Fitting a minibinder to a strand and its neighboring helices on NAD kinase

A binder at this site on an actinomycete NAD kinase has to satisfy two kinds of chemistry. The target's strand residues offer backbone groups that need hydrogen-bond partners, while the nearby helices present small, greasy side chains bordered by glutamates. The structures and binding outcomes described here were all predicted in silico, not measured.

The target sequence: MVFHHHYRQPAIVAAASVRGYLENAGITVVDRTSTEPIELIIVLGGDGTILEAANIAHRQGVPVIGVNLGHVGFLAEAEEEELGELCERVVRGEYQVERRMCIDVEVRHPDGSVQSEWAANDIAVLSTDKGHPALLAFGVDGEAVSEYGADGLIVSTPTGSTAYNFSVGGPVVWPDVQALVLSPLAAHGLFTRSLVLGPSSVLEIQVLPQQVQDCEVWADGRRILPAPLGSSIRVTKSTTDMQLARLVSLPFSARLVKKFGLPVEGWRGR

The starting binder, 69 residues long: HRRIFVQQENEFSPEEIRAVMEAILESPEGQRELIDYYRRHGFDEMAREVEQNVGDPDYRRALIRMFVR

Predicted starting complex, target first:
Amino acid sequence: MVFHHHYRQPAIVAAASVRGYLENAGITVVDRTSTEPIELIIVLGGDGTILEAANIAHRQGVPVIGVNLGHVGFLAEAEEEELGELCERVVRGEYQVERRMCIDVEVRHPDGSVQSEWAANDIAVLSTDKGHPALLAFGVDGEAVSEYGADGLIVSTPTGSTAYNFSVGGPVVWPDVQALVLSPLAAHGLFTRSLVLGPSSVLEIQVLPQQVQDCEVWADGRRILPAPLGSSIRVTKSTTDMQLARLVSLPFSARLVKKFGLPVEGWRGR
Amino acid sequence: HRRIFVQQENEFSPEEIRAVMEAILESPEGQRELIDYYRRHGFDEMAREVEQNVGDPDYRRALIRMFVR
Repeated sequence: MVFHHHYRQPAIVAAASVRGYLENAGITVVDRTSTEPIELIIVLGGDGTILEAANIAHRQGVPVIGVNLGHVGFLAEAEEEELGELCERVVRGEYQVERRMCIDVEVRHPDGSVQSEWAANDIAVLSTDKGHPALLAFGVDGEAVSEYGADGLIVSTPTGSTAYNFSVGGPVVWPDVQALVLSPLAAHGLFTRSLVLGPSSVLEIQVLPQQVQDCEVWADGRRILPAPLGSSIRVTKSTTDMQLARLVSLPFSARLVKKFGLPVEGWRGR
Repeated sequence: HRRIFVQQENEFSPEEIRAVMEAILESPEGQRELIDYYRRHGFDEMAREVEQNVGDPDYRRALIRMFVR
């Protein structure tokens, strides 16, 4: 049977080519079932796939390097056309590690049990019923600040400021800034704005028991912790950064312009 | 000993990878397109090696083994 190449799965060819290059260079390629220490994760995919890999990389304390296979993203280091150079640089160990701040979340339940997660982009405290807002109180550094009837509260890193935070109207924050961004989701009856907190701040969110609506906490849109009525949710800057392997230095402003197609025609007579 | 994890957006079974790569390597057209892919994506040494050797069925089988493990 003869296949026509136009029906190719380019992702398969890319993956096979990377594996073949690394194995030929004497590097063992492993998958997620391996328990052996690794030095790096190469991601063939967009920002979502990079965040999935970041969870594995976080536990192993290793960097991630992403290759964009046709989708513009903020976390990818290389385009597919540069795949061979990426492999060569990785084999030679010729890359720099950029550190991105992460956040930790701890949920203390009414029964006293505690669950924890981390996030590279954000955590979202969400009502479990879309038609019924939760009553959420929050405080900073042990001092009460406000309470909302809201569909949720988003706590973002600078890296995550272009993700969920962006879609709910929060500010874009350059990744080299150290901050937490608190953005309400559909808050009711109050004048509400996003708050930008220092990296040493302790943010606490309470799911007030005077309402009937339980919440849950979504870390990077993937890892879910229950947060029933009466739960206390603590968010802080993590002591562990996400590590991104970088081959070239590209300013974040250039990535932002590219991602959103921003008009720049008048800048400096361009 | 160096180990690297390669994370893919879509997980492909070794059987799927083998089937696609075998189909590509079965025909001269597929072989040429693979060589051109390597040149376009910065795999110049692999492109030269494949161009020199892909006519040999034993080489094609060895290459497939390398792609799937």

The starting design laid its N-terminal segment along the target's Leu40 to Leu44 strand and rested its helices against the target's. It served as the first lead, and each mutant was built on the current lead and compared with it.

The first mutant was His1Ile + Phe5Met. His1 had hydrogen-bonded to the target's Thr28, and Phe5 had lain against target residues including Val30, Ile41 and Ile56. Computed binding was essentially unchanged, so the lead stayed. Ile1 lost the hydrogen bond, but Met5 kept the ring's contacts and backbone pairing, suggesting that a flexible hydrophobe could serve there.

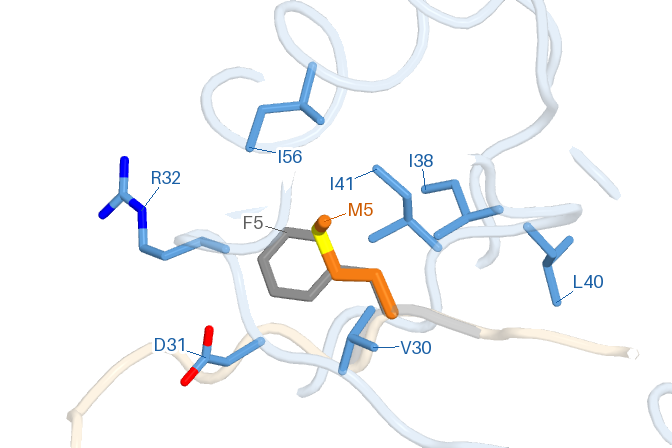
Phe5Met beside target Val30, Ile41 and Ile56, with the old side chain gray, the new one orange and target residues blue. Each close-up shows one of several predicted models, with close polar atoms joined by dashes; only those that persist from model to model count as bonds in the text.

Glu9Trp + Glu33Pro replaced a glutamate whose backbone paired with target Leu44 and another with no stable target contact. Predicted binding fell sharply. Trp9 kept the pairing and added contacts with target Gly45 and Thr49, so the contacts did not explain the fall. Losing the charge at position 9 or straining the binder's second helix with proline could have been responsible.

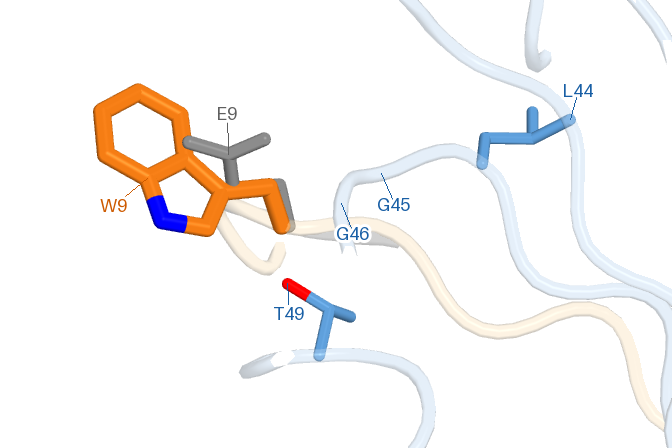
Glu9Trp with target Leu44, Gly45, Gly46 and Thr49.

Glu9Leu + Phe12Leu changed the same strand glutamate, along with a ring that had touched target Ala11 and Ile12. This mutant was predicted to bind far more weakly. Leu9 only grazed Leu44 and lost the backbone pairing, while Leu12 met target Arg8 and Ile12. A loosened strand end was a plausible cause.

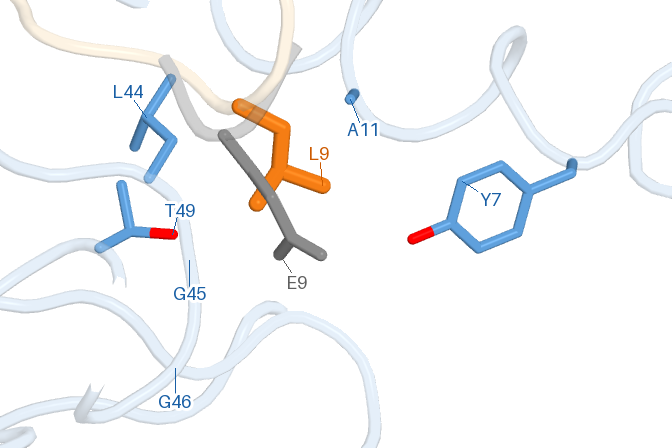
Glu9Leu near target Leu44, Gly45 and Thr49.

In Glu26Phe + Tyr37Val, the glutamate had made no lasting contact, whereas the tyrosine had touched target Val13 and hydrogen-bonded to target Glu80. Computed binding went down. Phe26 found no partner, and Val37 kept only Val13, perhaps being too short to fill the ring's space.

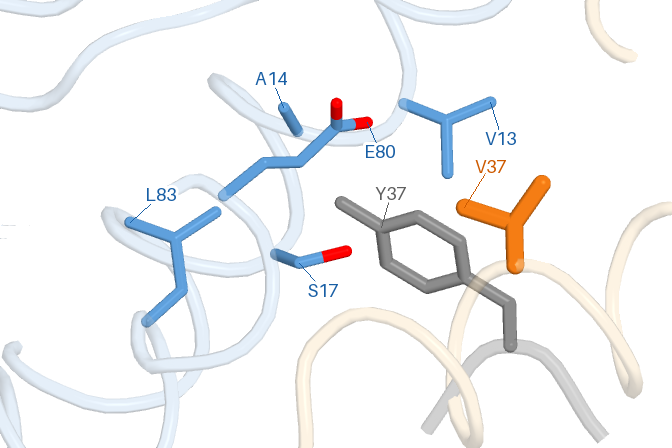
Tyr37Val with target Val13, Ala14 and Glu80.

Arg2Met + Tyr37His paired that tyrosine with an arginine that had formed a salt bridge to target Glu39 and hydrogen bonds to the backbone of target Val90 and Val91. The pair was predicted to diminish binding. Met2 lost those polar links, which its uncharged side chain could not reproduce, and His37 touched target Pro10 and Val13 but missed Glu80. Either loss may have mattered.

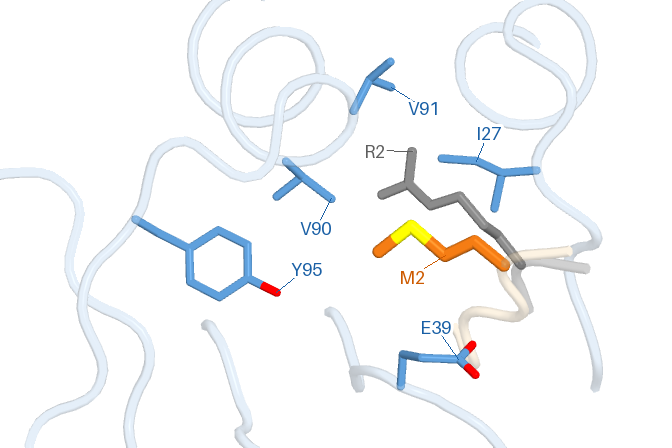
Arg2Met beside target Glu39, Val90 and Val91.

Glu9Asp + Glu33Met shortened the acid paired with target Leu44 and again replaced the uninvolved Glu33. The predicted effect was neutral. Asp9 held the pairing and added hydrogen bonds to target Thr49 and the Gly46 backbone. Retaining a carboxylate may have been why this substitution was tolerated.

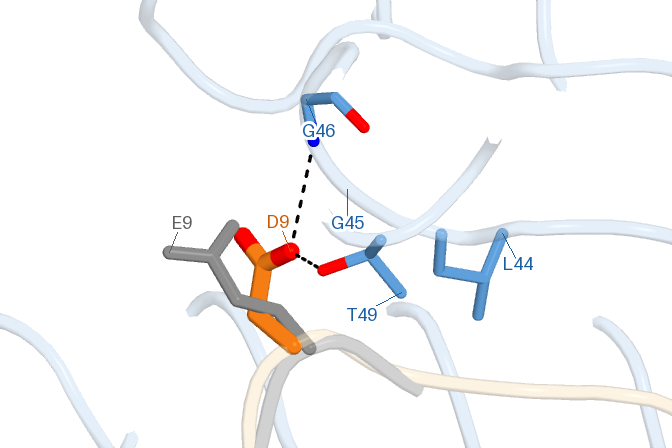
Glu9Asp with target Leu44, Gly46 and Thr49.

Glu29Leu + Phe43Tyr altered a residue with no regular target contact and a ring nestled among target Ser17, Tyr21, Leu83, Gly84 and Cys87. Predicted binding weakened. Leu29 remained uninvolved, Tyr43 lost Cys87, and the binder's Tyr37 lost its bond to target Glu80. The added hydroxyl may have suited this largely nonpolar pocket poorly.

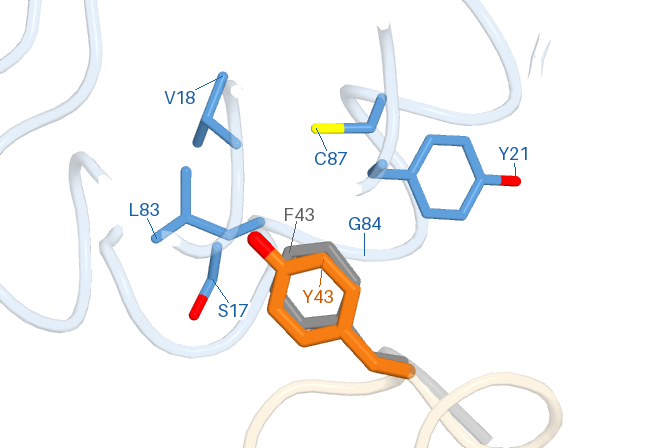
Phe43Tyr among target Ser17, Tyr21, Leu83 and Cys87.

Phe5Lys + Tyr37Phe replaced the ring lying on target Val30, Ile41 and Ile56 and removed the hydroxyl bonded to target Glu80. Computed binding held steady. Lys5 kept those hydrophobic contacts, presumably through its methylenes, and Phe37 touched target Val13 and Ala14. The ring at position 37 therefore seemed more important than its hydrogen bond.

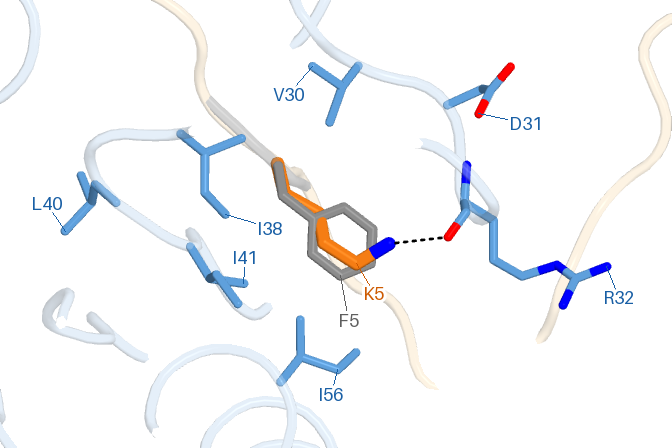
Phe5Lys with target Val30, Arg32, Ile41 and Ile56.

Next came Ile4Arg + His41Lys. Ile4 had sat against target Leu22, Ile27, Leu40 and Ile42, and His41 against target Glu80 and Glu81. Predicted binding barely moved, and the lead was retained. Lys41 kept the histidine's contacts, but the pose shifted: Arg4 formed a salt bridge with target Glu36, and the binder's Arg3 took over several of Arg2's contacts. That rearrangement may have offset the lost hydrophobic packing.

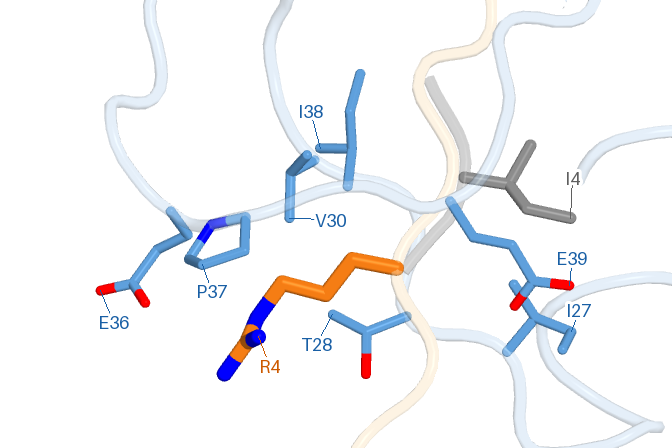
Ile4Arg near target Val30, Glu36, Ile38 and Glu39.

Phe12Tyr + Gly42Thr modified the ring on target Ala11 and Ile12 and a glycine that had only brushed target Glu81, Gly84 and Glu85. This mutant was predicted to bind more tightly and became the current lead. Tyr12 kept only Ile12, while Thr42 settled against Gly84 and Glu85 and hydrogen-bonded to their backbone. Those bonds, at the start of a target helix, offered a likely explanation, although neither substitution was tested alone.

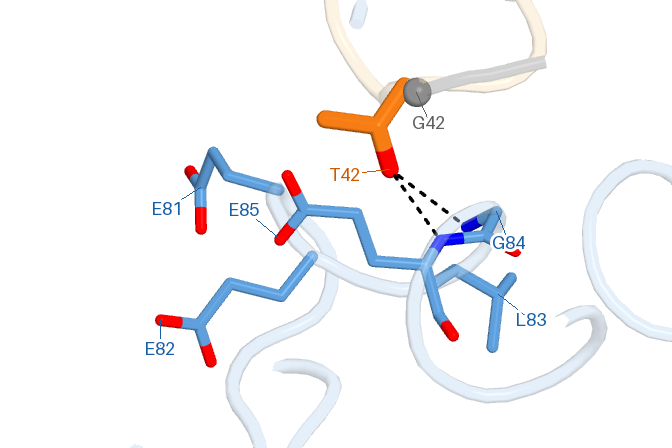
Gly42Thr beside target Glu81, Gly84 and Glu85.

Glu33Pro + Phe43Leu changed a glutamate that now touched target Phe3, together with the ring in the pocket by target Tyr21. The combination was predicted to be strongly deleterious. Pro33 still touched Phe3, but Leu43 lost target Ser17, Leu83 and Cys87. An underfilled pocket, a helix disturbed by proline, or both could account for it.

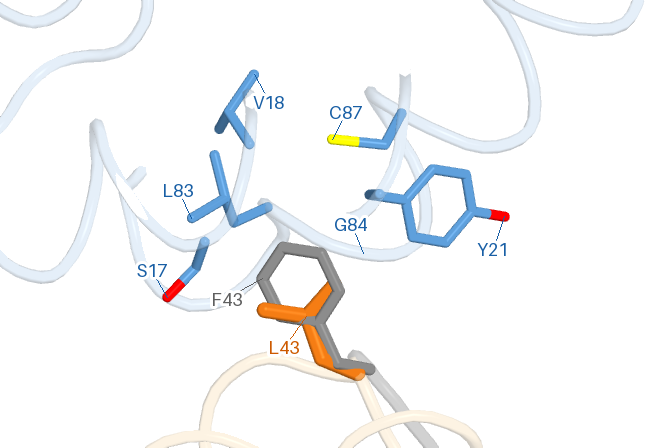
Phe43Leu among target Ser17, Tyr21, Leu83 and Cys87.

Glu33Tyr + Arg69Leu replaced that glutamate by target Phe3 and a terminal arginine that had skimmed target Glu23 and Val29. There was no appreciable change in computed binding. Tyr33 met target Tyr7 instead, and Leu69 stayed at the fringe, suggesting that neither original side chain contributed much.

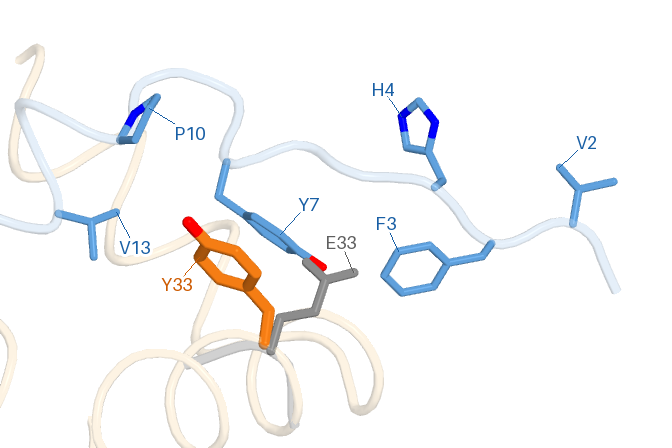
Glu33Tyr near target Phe3 and Tyr7.

Glu9Asn + Tyr37Leu removed the acid paired with target Leu44 and the ring that met target Phe3, Val13 and Glu80. Computed binding dropped steeply. Asn9 hydrogen-bonded to target Thr49 but lost the strand pairing, and Leu37 touched target Tyr7 and Val13 without reaching Glu80. Asparagine is close to aspartate in shape, so the missing charge was one suspect and the missing ring another.

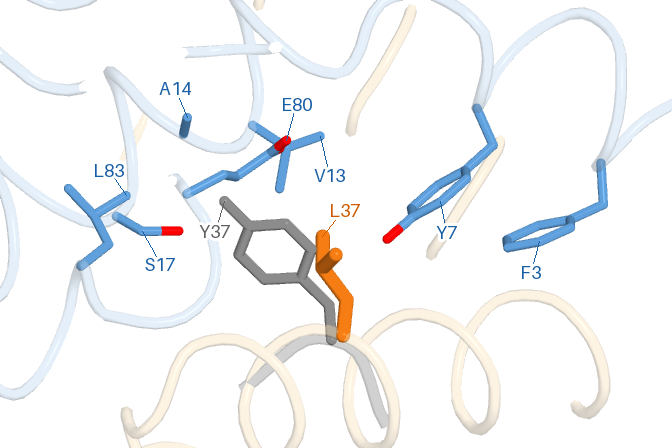
Tyr37Leu with target Tyr7, Val13 and Glu80.

Phe5Met + Gln7Ser revisited the ring on target Val30 and Ile41 and shortened a glutamine that had hydrogen-bonded to target Arg32 and touched target Val43 and Ala53. The mutant was predicted to bind about as well as the lead. Met5 again covered the ring's contacts, while Ser7 kept only its backbone bonds to target Ile42 and Leu44. The main chain appeared to do most of the work at position 7.

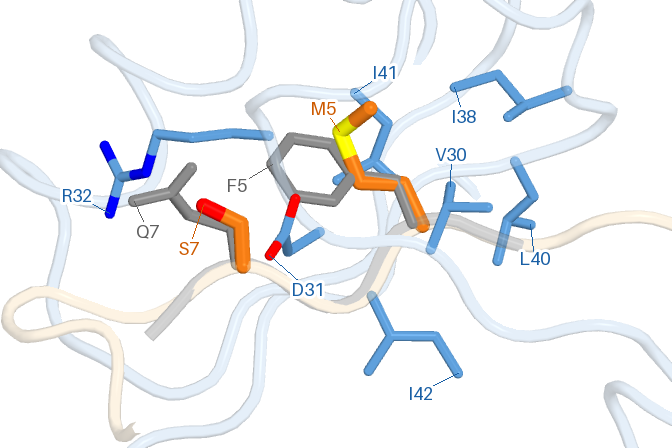
Phe5Met + Gln7Ser with target Val30, Arg32, Ile41 and Ile42.

In Val6Ile + His41Val, the valine had touched target Val29 and Leu44, and the histidine had rested on target Glu80 and Glu81, its backbone bonded to target Gly84. These substitutions were predicted to boost binding and were carried into a new lead. Ile6 additionally reached target Val18 and Arg19, Val41 added packing and a backbone bond with target Leu83, and the binder's Arg40 gained a salt bridge to Glu81. Closer packing at either position could have helped.

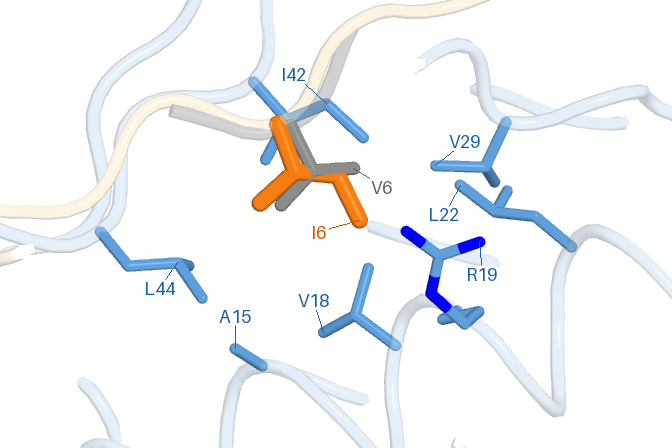
Val6Ile among target Val18, Arg19, Val29 and Leu44.

Ile4Arg + Tyr12Phe replaced the isoleucine tucked against target Leu22 and Ile42 and reverted the tyrosine on target Ile12. Predicted binding declined. Phe12 added target Arg8, Ala11 and Ala15, but the pose shifted again, with Arg4 leaving the hydrophobic patch and Arg3 displacing the binder's Arg2. Since Ile4Arg had been tolerated in a different combination, the cost might have come from the lost hydroxyl or from how the shift suited this lead.

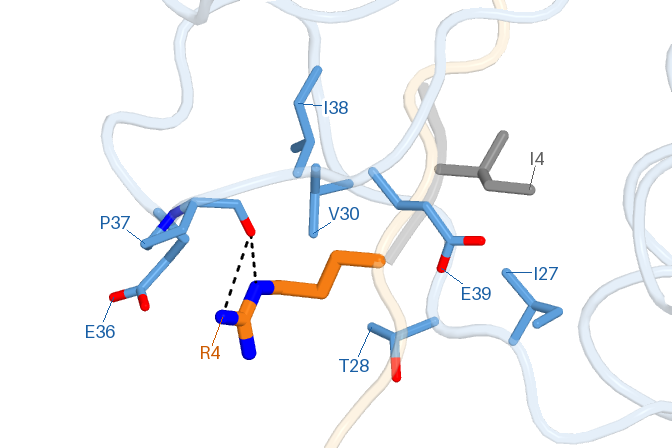
Ile4Arg with target Thr28, Val30, Glu36 and Pro37.

Arg2Asn + Met66Tyr changed the arginine linked to target Glu39, Val90 and Val91 and a methionine resting on target Gly20. The result was weaker computed binding. Tyr66 gained a hydrogen bond to the Gly20 backbone, but Asn2 lost the salt bridge and both bonds to the valines. As with methionine there, the lack of a long, positive side chain was a likely factor.

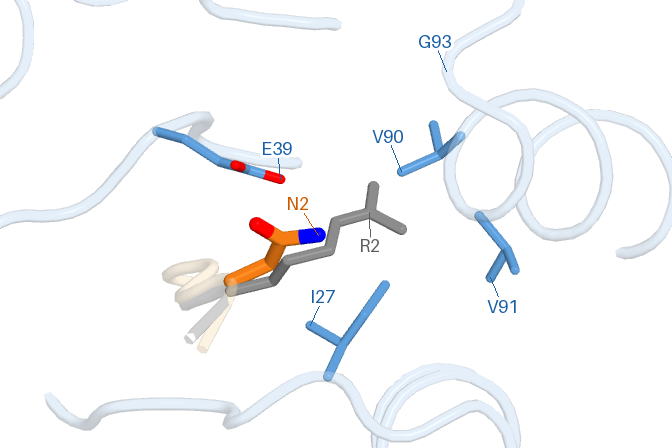
Arg2Asn near target Glu39, Val90 and Val91.

The best design overall carried Val6Ile + Phe12Tyr + His41Val + Gly42Thr. It was predicted to bind far more tightly than the starting binder, with a confidently modelled interface.

Its sequence: HRRIFIQQENEYSPEEIRAVMEAILESPEGQRELIDYYRRVTFDEMAREVEQNVGDPDYRRALIRMFVR

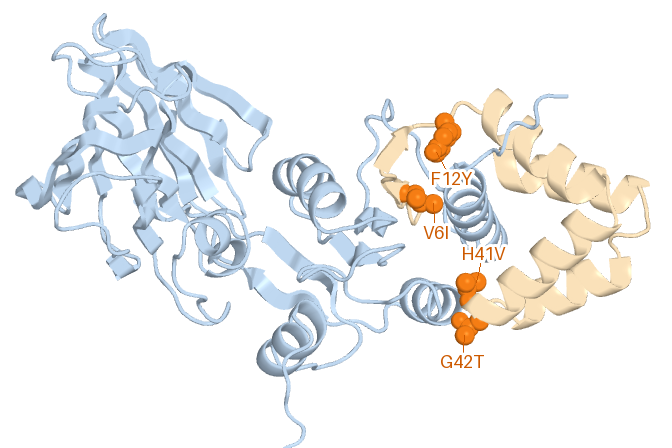
The final complex, with the target pale blue, the binder pale orange and the side chains that differ from the start as orange spheres.

The predictions favored a binder anchored by backbone pairing along the target's Leu40 to Leu44 strand, with Arg2 reaching target Glu39 and Ile6 filling the space by target Val18. Ile4 was the safer choice for holding the pose, while position 5 accepted methionine or lysine and position 7 accepted serine. Against the target's helices, they favored Phe43 in the pocket, Val41 and Thr42 bonded to the backbone of target Leu83 to Glu85, a tyrosine or phenylalanine at position 37, and Tyr12 on target Ile12.

An acid at position 9 also seemed preferred, although Glu9 was not among the final design's stable contacts. Predicted binding suffered in mutants that lost that acid or Arg2, shrank the ring at 37, replaced Phe43, or put proline at 33. Because every substitution came with a partner, each of these preferences remains an inference.